# A nanobody against a bacterial VWFA domain

The nanobody covered a mostly helical surface of a bacterial VWFA domain-containing protein, where proline, leucine and tyrosine side chains lay among glutamates and polar amides. Every structure and binding outcome described here was predicted by computation, and none was measured.

Target sequence: MRRLPVYILIDTSTSMRGEPIEAVKVGIMSLIESLNQDPYALETVCLSIITYNAKAEQIVPLTEVYKFHFPEIVAKGRSALGEALMMLTEKVSEEVHKNTPTAKGDWEPLLFILSDGGYSGPIAKPVAEFKKIPFAVVVACAAGEKSHIDVLKKITNDVIQISSIDSASIKSYFKWISSSISTASLKIENSGEYDMTIDTLPPLPNEIKVLRSNNN

Starting nanobody: QVQLQESGGGLVQAGGSLRLSCAASGNIDDILVSGWYRQAPGKEREFVAGINWNGFKTYADSVKGRFTISRDNAKNTVYLQMNSLKPEDTAVYYCAVLARLYSDGREPRLYWGQGTQVTVSS

This is the structural model for those sequences.
């Protein structure tokens, strides 16, 4: 069985304290419940969660959905996005099975990012190393009005925005992630093929705005 | 290979009860997740209830408080006790099991029953 790896990268800096981080927790719980109710996701999906603030931490290694344990998540510190991308690059390289001459590896992974728009530390080398990884889809969600959308556009062409860091918008994003994963797992089951782009994913909720890059 | 045998469906009046059973047979090492799904004519299949290997149970909102999932590991059987049945519960009910076989790759696979009809009359 070929696995569908899914990585979720979450900004847990100080600006996420209170309602935003509680919405993230609820969103993750709802995501896991939905995937456990989807028989095709149960068979194929592996999920990992990486959080970052002053440091990056993989709080959930790449794990089958039915084995998932809800992790402790705390909002604090700065946003070390570069360290987060370096950790993501390392963990994908370690955990995602590559093709061999005799067997196909895992499907190309999905990546979903939730960022509050801030970052500290160097970014250029982490982005360059990240870009070497073949993801099927990379979606970066900018949480709130941000001058930092330009850095997300360096990571992926598929940038979306929630206009404020509120509970409903964050929960909507996680619900959309769940629907996107279910769509991918169903397509694998029905056709045995996997050609995913943001355009093949479910429609975004009305409160989320697409900020797609031109000519990338 | 795994075979799932469902039983306990039938016709019942609104407010009544039924108990569905799904017995898994074959060269089974572990059952990791068992669940019930249903499909009414002209509708998409929907989740009803599930139970994980560690005993954690989940229910669709439409059935919470009325349906209870349980299992007997010695018999590789999962049950759905359906109380306070409504006409809206009329559907074909399918058992699904995520199981690992002794035959080896040790990779779990999803298996489906053939379905059992539940009809709730008003």
């Amino acid at each position: 069985m070929r696995r569908l790896p899914v990585y979720i990268l979450i900004d847990t800096s100080t600006s996420m304290r209170g309602e935003p981080i509680e919405a993230v927790k609820v969103g993750i719980m709802s995501l896991i419940e939905s995937l456990n109710q989807d028989p095709y996701a149960l068979e194929t999906v592996c999920l990992s969660i990486i959080t970052y603030n002053a440091k990056a931490e993989q709080i959930v290694p790449l794990t089958e959905v039915y084995k998932f344990h809800f992790p402790e998540i705390v909002a604090k510190g700065r946003s070390a996005l570069g360290e987060a991308l370096m950790m993501l690059t390392e963990k994908v390289s370690e955990e995602v099975h590559k093709n061999t001459p005799t067997a196909k590896g895992d499907w190309e992974p999905l990546l979903f990012i939730l960022s509050d728009g801030g970052y500290s530390g160097p970014i250029a080398k982490p982005v360059a190393e990240f870009k070497k990884i073949p993801f099927a889809v990379v979606v970066a969600c900018a949480a709130g009005e941000k001058s930092h959308i330009d850095v997300l556009k360096k990571i992926t062409n598929d940038v979306i925005q929630i206009s404020s860091i509120d509970s409903a918008s964050i929960k909507s994003y996680f619900k959309w992630i769940s629907s996107s994963i279910s769509t991918a797992s169903l397509k694998i089951e029905n056709s045995g093929e996997y050609d995913m782009t943001i355009d093949t994913l479910p429609p975004l909720p009305n409160e989320i705005k697409v900020l797609r890059s031109n000519n990338n | 290979q795994v075979q799932l045998q469902e039983s306990g469906g039938g016709l019942v009046q609104a407010g009544g009860s039924l108990r569905l059973s799904c017995a898994a047979s074959g060269n089974i090492d572990d059952i990791l997740v068992s669940g019930w799904y249903r499909q009414a004519p002209g509708k998409e299949r929907e989740f009803v209830a599930g139970i994980n290997w560690n005993g954690f149970k989940t229910y669709a909102d439409s059935v919470k408080g009325r349906f209870t999932i349980s299992r007997d590991n010695a018999k590789n059987t999962v049950y759905l006790q359906m109380n306070s049945l409504k006409p809206e519960d009329t559907a074909v009910y399918y058992c699904a099991v995520l199981a690992r076989l002794y035959s080896d790759g040790r990779e779990p696979r999803l298996y489906w029953g053939q379905g059992t009809q539940v009809t709730v009359s008003s």

Numbering runs sequentially along each chain and follows no antibody scheme. Initially, CDR1 met target L42 and Y66, CDR3 met target M1, P39, E43 and Y66, and the framework met target Q37, P39 and Y40. Each design mutated the best nanobody so far, called the baseline, and was compared with it.

## CDR3 and the helix bearing target P39 and E43

The first design was L98->R/R109->N/L110->W. L98 had rested against target E43 and Y66, R109 had grazed M1 and E43, and L110 had lain against P39 and E43, its backbone hydrogen-bonded to E43. The calculation strongly disfavored the design. No reliable pose emerged, perhaps because the larger side chains did not fit.

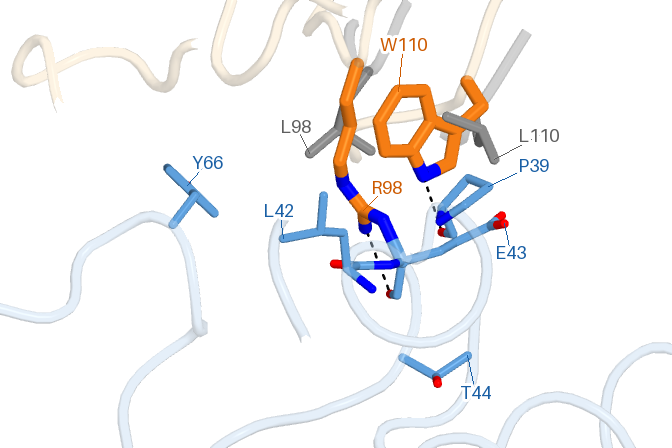
L98->R and L110->W near target P39, L42, E43, T44 and Y66, with old side chains gray, new ones orange and target residues blue. The close-ups each come from a single predicted structure, whose polar contacts are dashed; the discussion ignores those that don't recur across predictions.

L98->R/L110->Y replaced the same leucines over target P39, E43 and Y66 while keeping R109. It too was strongly disfavored. The complex again could not be modelled with confidence, so the leucine replacements together sufficed to unsettle it.

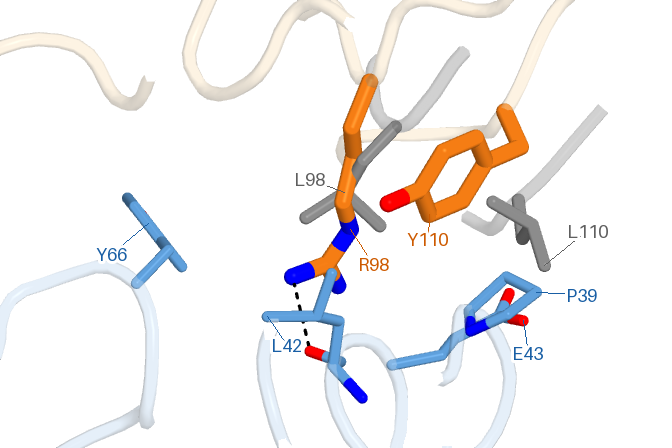
L98->R and L110->Y near target P39, L42, E43 and Y66.

L32->Q/V33->A/R109->K/L110->F extended the changes to CDR1, where L32 had touched target Y66 and V33 had touched L42 and Y66. The calculation went heavily against it and gave no dependable pose. Lost nonpolar contact in CDR1 or crowding at 110 may have been responsible.

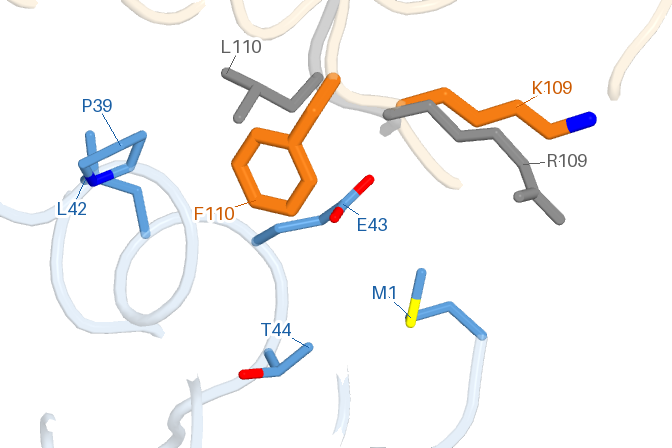
L110->F and R109->K, overlaid on the baseline pose, near target M1, P39, L42, E43 and T44.

L98->H/E107->P altered the leucine beside target E43 and Y66 and a glutamate hydrogen-bonded to the backbone of target M1. This pair was also strongly disfavored. Without a trustworthy pose, no contacts were available to explain why.

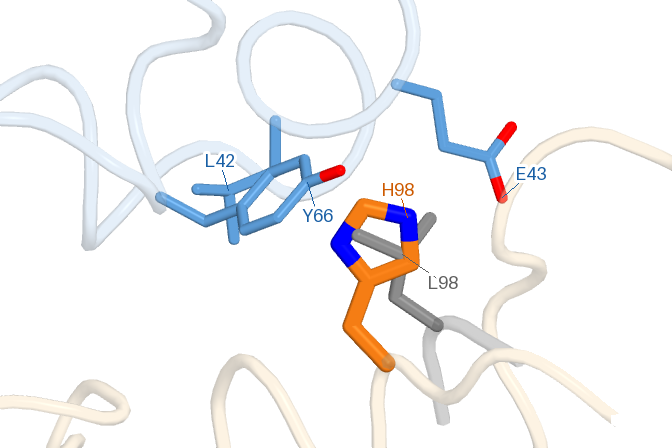
L98->H near target L42, E43 and Y66.

E107->A/L110->I changed that same glutamate and the leucine over target P39 and E43. The calculation favored it, and it became the baseline. A107 only brushed M1, while I110 preserved the leucine's contacts. The bond to M1 thus appeared dispensable. Isoleucine may have fitted the helix better, although neither mutation was tested alone.

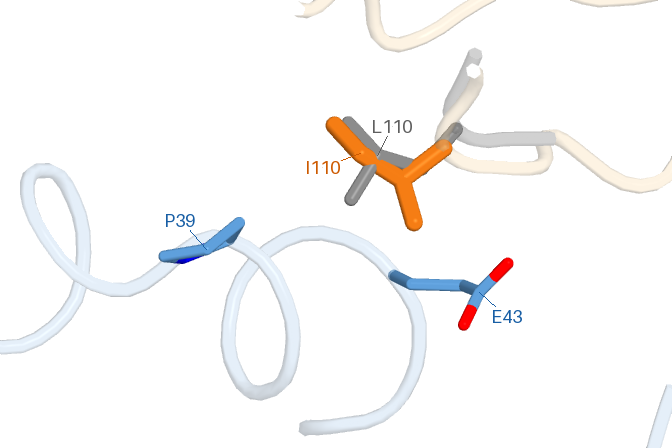
L110->I beside target P39 and E43.

V33->A/S103->D/R106->E/I110->L restored the leucine, shortened the valine touching target L42 and Y66, and made two noncontacting positions acidic. It was strongly disfavored. L110 kept the contacts of I110, but A33 lost Y66 and scarcely reached L42. That loss plausibly contributed, as might added negative charge near an acidic surface.

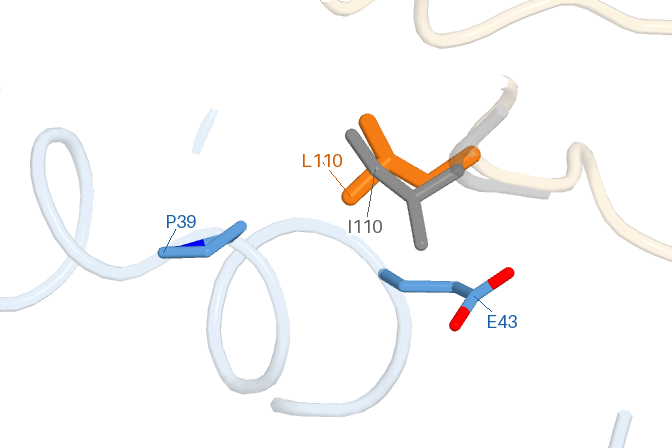
I110->L beside target P39 and E43.

In D30->E/L32->N/F56->R/I110->T, only L32 and I110 had held steady contacts, the former with target Y66 and the latter with P39 and E43. The calculation disfavored it by a wide margin. In a shifted pose, N32 hydrogen-bonded to Y66, R56 grazed target F68, and T110 hydrogen-bonded to E43 but left P39. Polar bonds seemed a poor substitute for nonpolar packing.

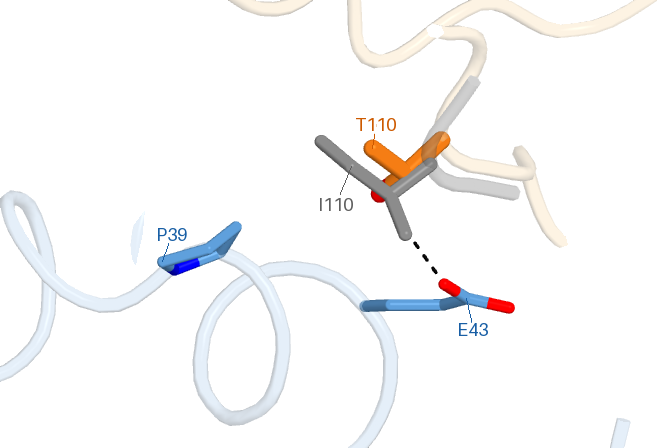
I110->T beside target P39 and E43.

## CDR2 and CDR3 around target N36, E43 and Y66

In L32->I/W53->E/K57->I/T58->Y, L32 had leaned on target Y66, W53 had skimmed it, and K57 and T58 had lacked steady partners. The design was favored and became the baseline. Binder I32 retained Y66, E53 and I57 made no lasting contact, and Y58 lay against target E33 and N36, hydrogen-bonding to N36. The tyrosine's reach probably widened the interface, though its share was not isolated.

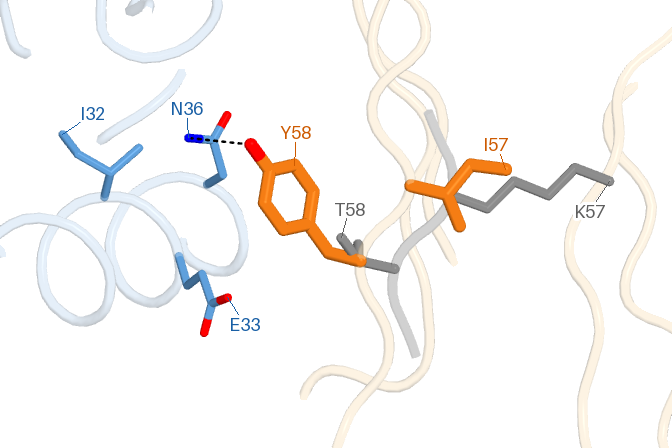
T58->Y and K57->I near target I32, E33 and N36.

N52->K/L98->I replaced an asparagine grazing target Y66 and the leucine now spanning L42, E43 and Y66. The calculation disfavored it. Binder K52 and R100 gained hydrogen bonds to Y66, but I98 retained only L42, suggesting that leucine's shape mattered as well as its hydrophobicity.

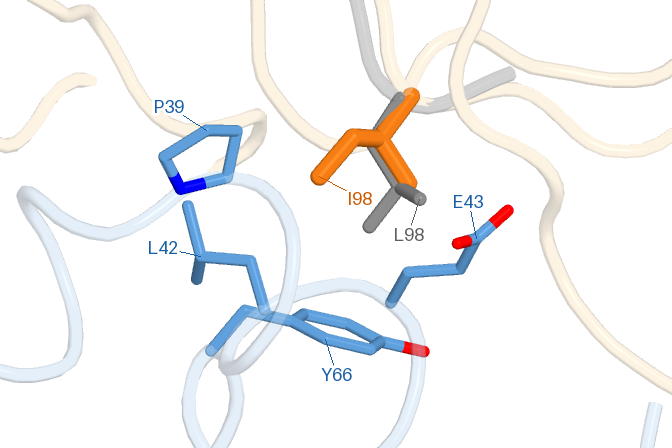
L98->I near target P39, L42, E43 and Y66.

E53->I/Y58->N/I110->T changed a noncontacting glutamate, the tyrosine on target E33 and N36, and the isoleucine on P39 and E43. It was heavily disfavored. I53 reached target Y66, but binder L98 lost it, N58 made only glancing contacts, and T110 hydrogen-bonded to E43 without covering P39. Reduced packing along the helix was the likely cost.

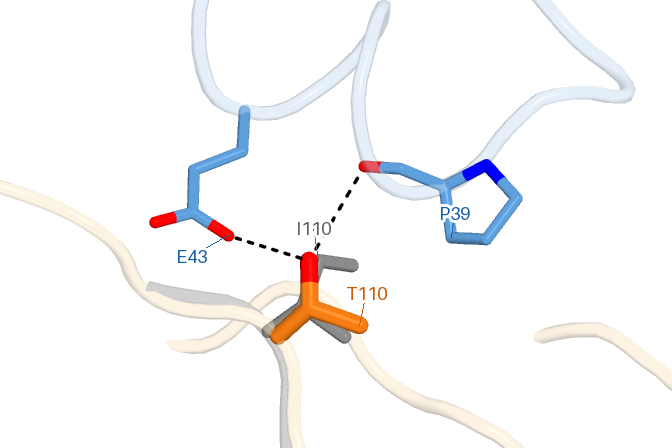
I110->T beside target P39 and E43.

Before Y59->G/R109->Y/I110->Y, Y59 had brushed target Q37, R109 had rested on M1, and I110 had held P39 and E43. The calculation strongly disfavored this design. G59 lost contact and Y109 kept M1, while Y110 lay on P39 and L42 without the backbone bond to E43. Binder L98 also lost E43, suggesting that the ring at 110 displaced the loop.

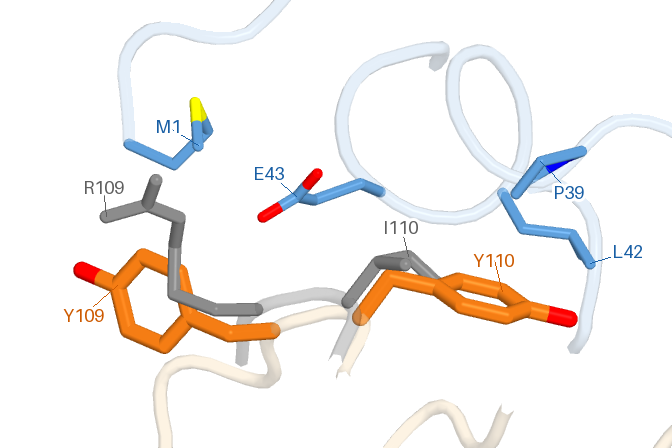
I110->Y and R109->Y near target M1, P39, L42 and E43.

I32->L/Y58->N/I110->V altered the binder's contacts with target Y66, with E33 and N36, and with P39 and E43, respectively. It was disfavored. L32 and V110 kept their partners, but N58 only skimmed E33 and Q37, and binder L98 lost L42 and E43. Smaller side chains at 58 and 110 may have loosened the fit.

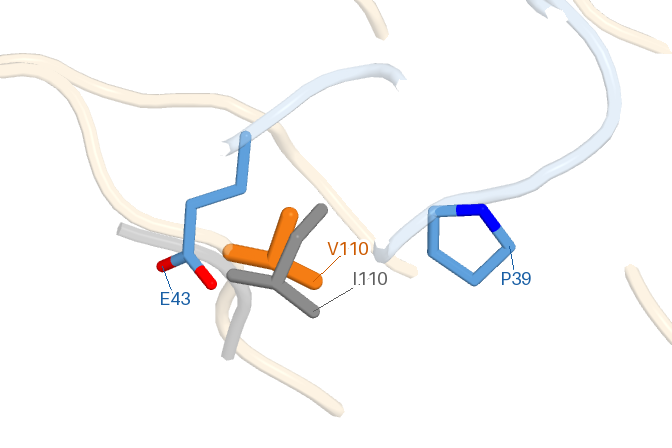
I110->V beside target P39 and E43.

Y58->N/R106->E replaced the tyrosine on target E33 and N36 and an arginine with no steady contact. The calculation came out strongly against it. The nanobody adopted a different pose, with N58 against target S34 and Q37 and hydrogen-bonded to the S34 backbone. Either the missing ring or the charge reversal could have contributed.

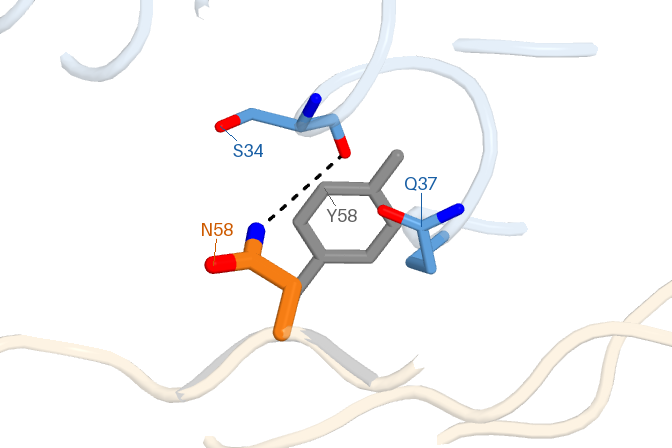
Y58->N near target S34 and Q37, with the baseline overlaid on the new pose.

N54->D/L98->I/I110->T changed a noncontacting asparagine and the aliphatic pair covering target P39, L42, E43 and Y66. It was strongly disfavored. D54 grazed Y66, I98 touched only P39 and L42, and T110 kept only hydrogen bonding to E43. A new salt bridge from binder K64 to target E33 and a hydrogen bond from binder R100 to Y66 apparently did not offset the lost packing.

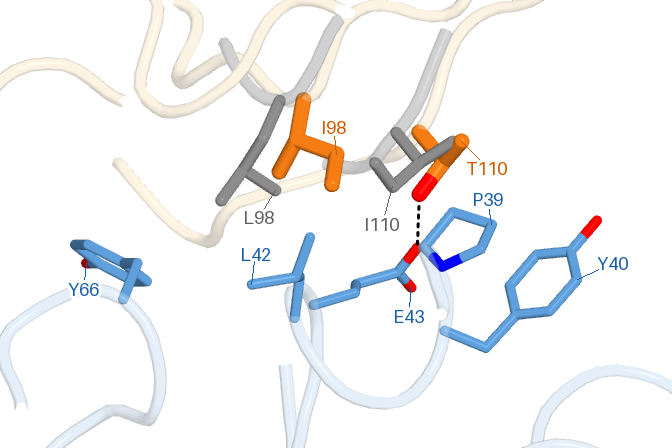
I110->T and L98->I near target P39, Y40, L42, E43 and Y66.

## The rim around target E64 and K67

In N54->K/F56->Y/R100->E, N54 and F56 had lacked steady contacts, and R100 had sat near the like-charged target K67. The calculation disfavored the design. K54 just reached target H69, while Y56 and E100 found no steady partner. The charge reversal produced no salt bridge, and the contacts did not explain the decline.

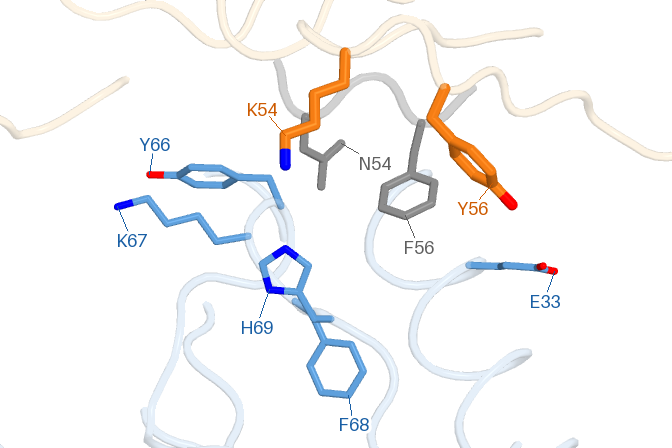
N54->K and F56->Y near target E33, Y66, K67, F68 and H69.

I32->F/N52->I/A107->R replaced an isoleucine resting on target Y66, an asparagine brushing it, and an alanine grazing M1. Favored by the calculation, it became the baseline. F32 lay against Y66, and I52 bridged target N36 and Y66. R107 formed a salt bridge with target E64, though it also pressed against the like-charged R3, and binder R100 was no longer close to K67. Fuller enclosure of Y66 and the new ion pair may both have helped.

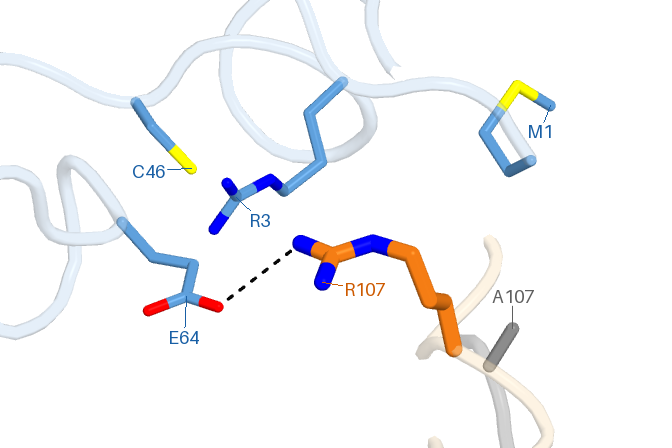
A107->R near target M1, R3, C46 and E64.

## The interface as a whole

That design was the best overall, and the calculation strongly favored it over the starting nanobody. It carried L32->F/N52->I/W53->E/K57->I/T58->Y/E107->R/L110->I.

Final nanobody: QVQLQESGGGLVQAGGSLRLSCAASGNIDDIFVSGWYRQAPGKEREFVAGIIENGFIYYADSVKGRFTISRDNAKNTVYLQMNSLKPEDTAVYYCAVLARLYSDGRRPRIYWGQGTQVTVSS

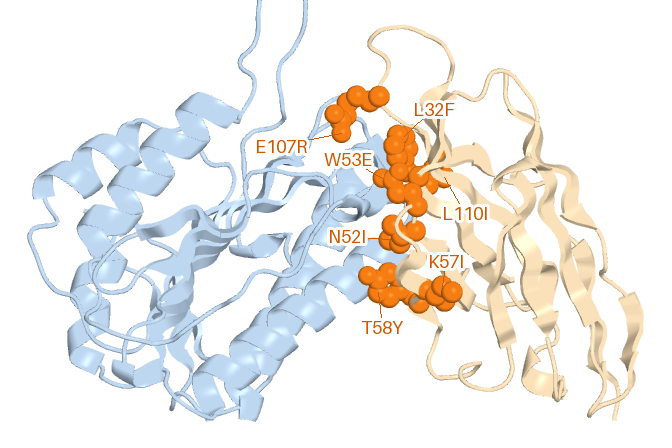
The final complex, with the target pale blue, the nanobody pale orange and side chains that differ from the start as orange spheres.

The predictions favored a binder with an aliphatic center: leucine at 98 across target L42, E43 and Y66, and isoleucine at 110 against P39, its backbone bonded to E43. Around that center they favored nonpolar side chains at 32, 33 and 52 against target Y66, tyrosine at 58 over E33 and N36, and arginines at 107 and 109 paired with E64 and E43. Binder framework residues Y37, F47 and W112, never varied, covered target Q37 and P39.

The predictions disfavored designs with aromatic residues or threonine at 110, arginine, histidine or isoleucine at 98, polar amides at 32 or 58, alanine at 33, or glutamate at 106. Because mutations always came in groups, each preference remains an inference. The recurring pattern was that new hydrogen bonds did not make up for lost packing in predicted binding to this surface.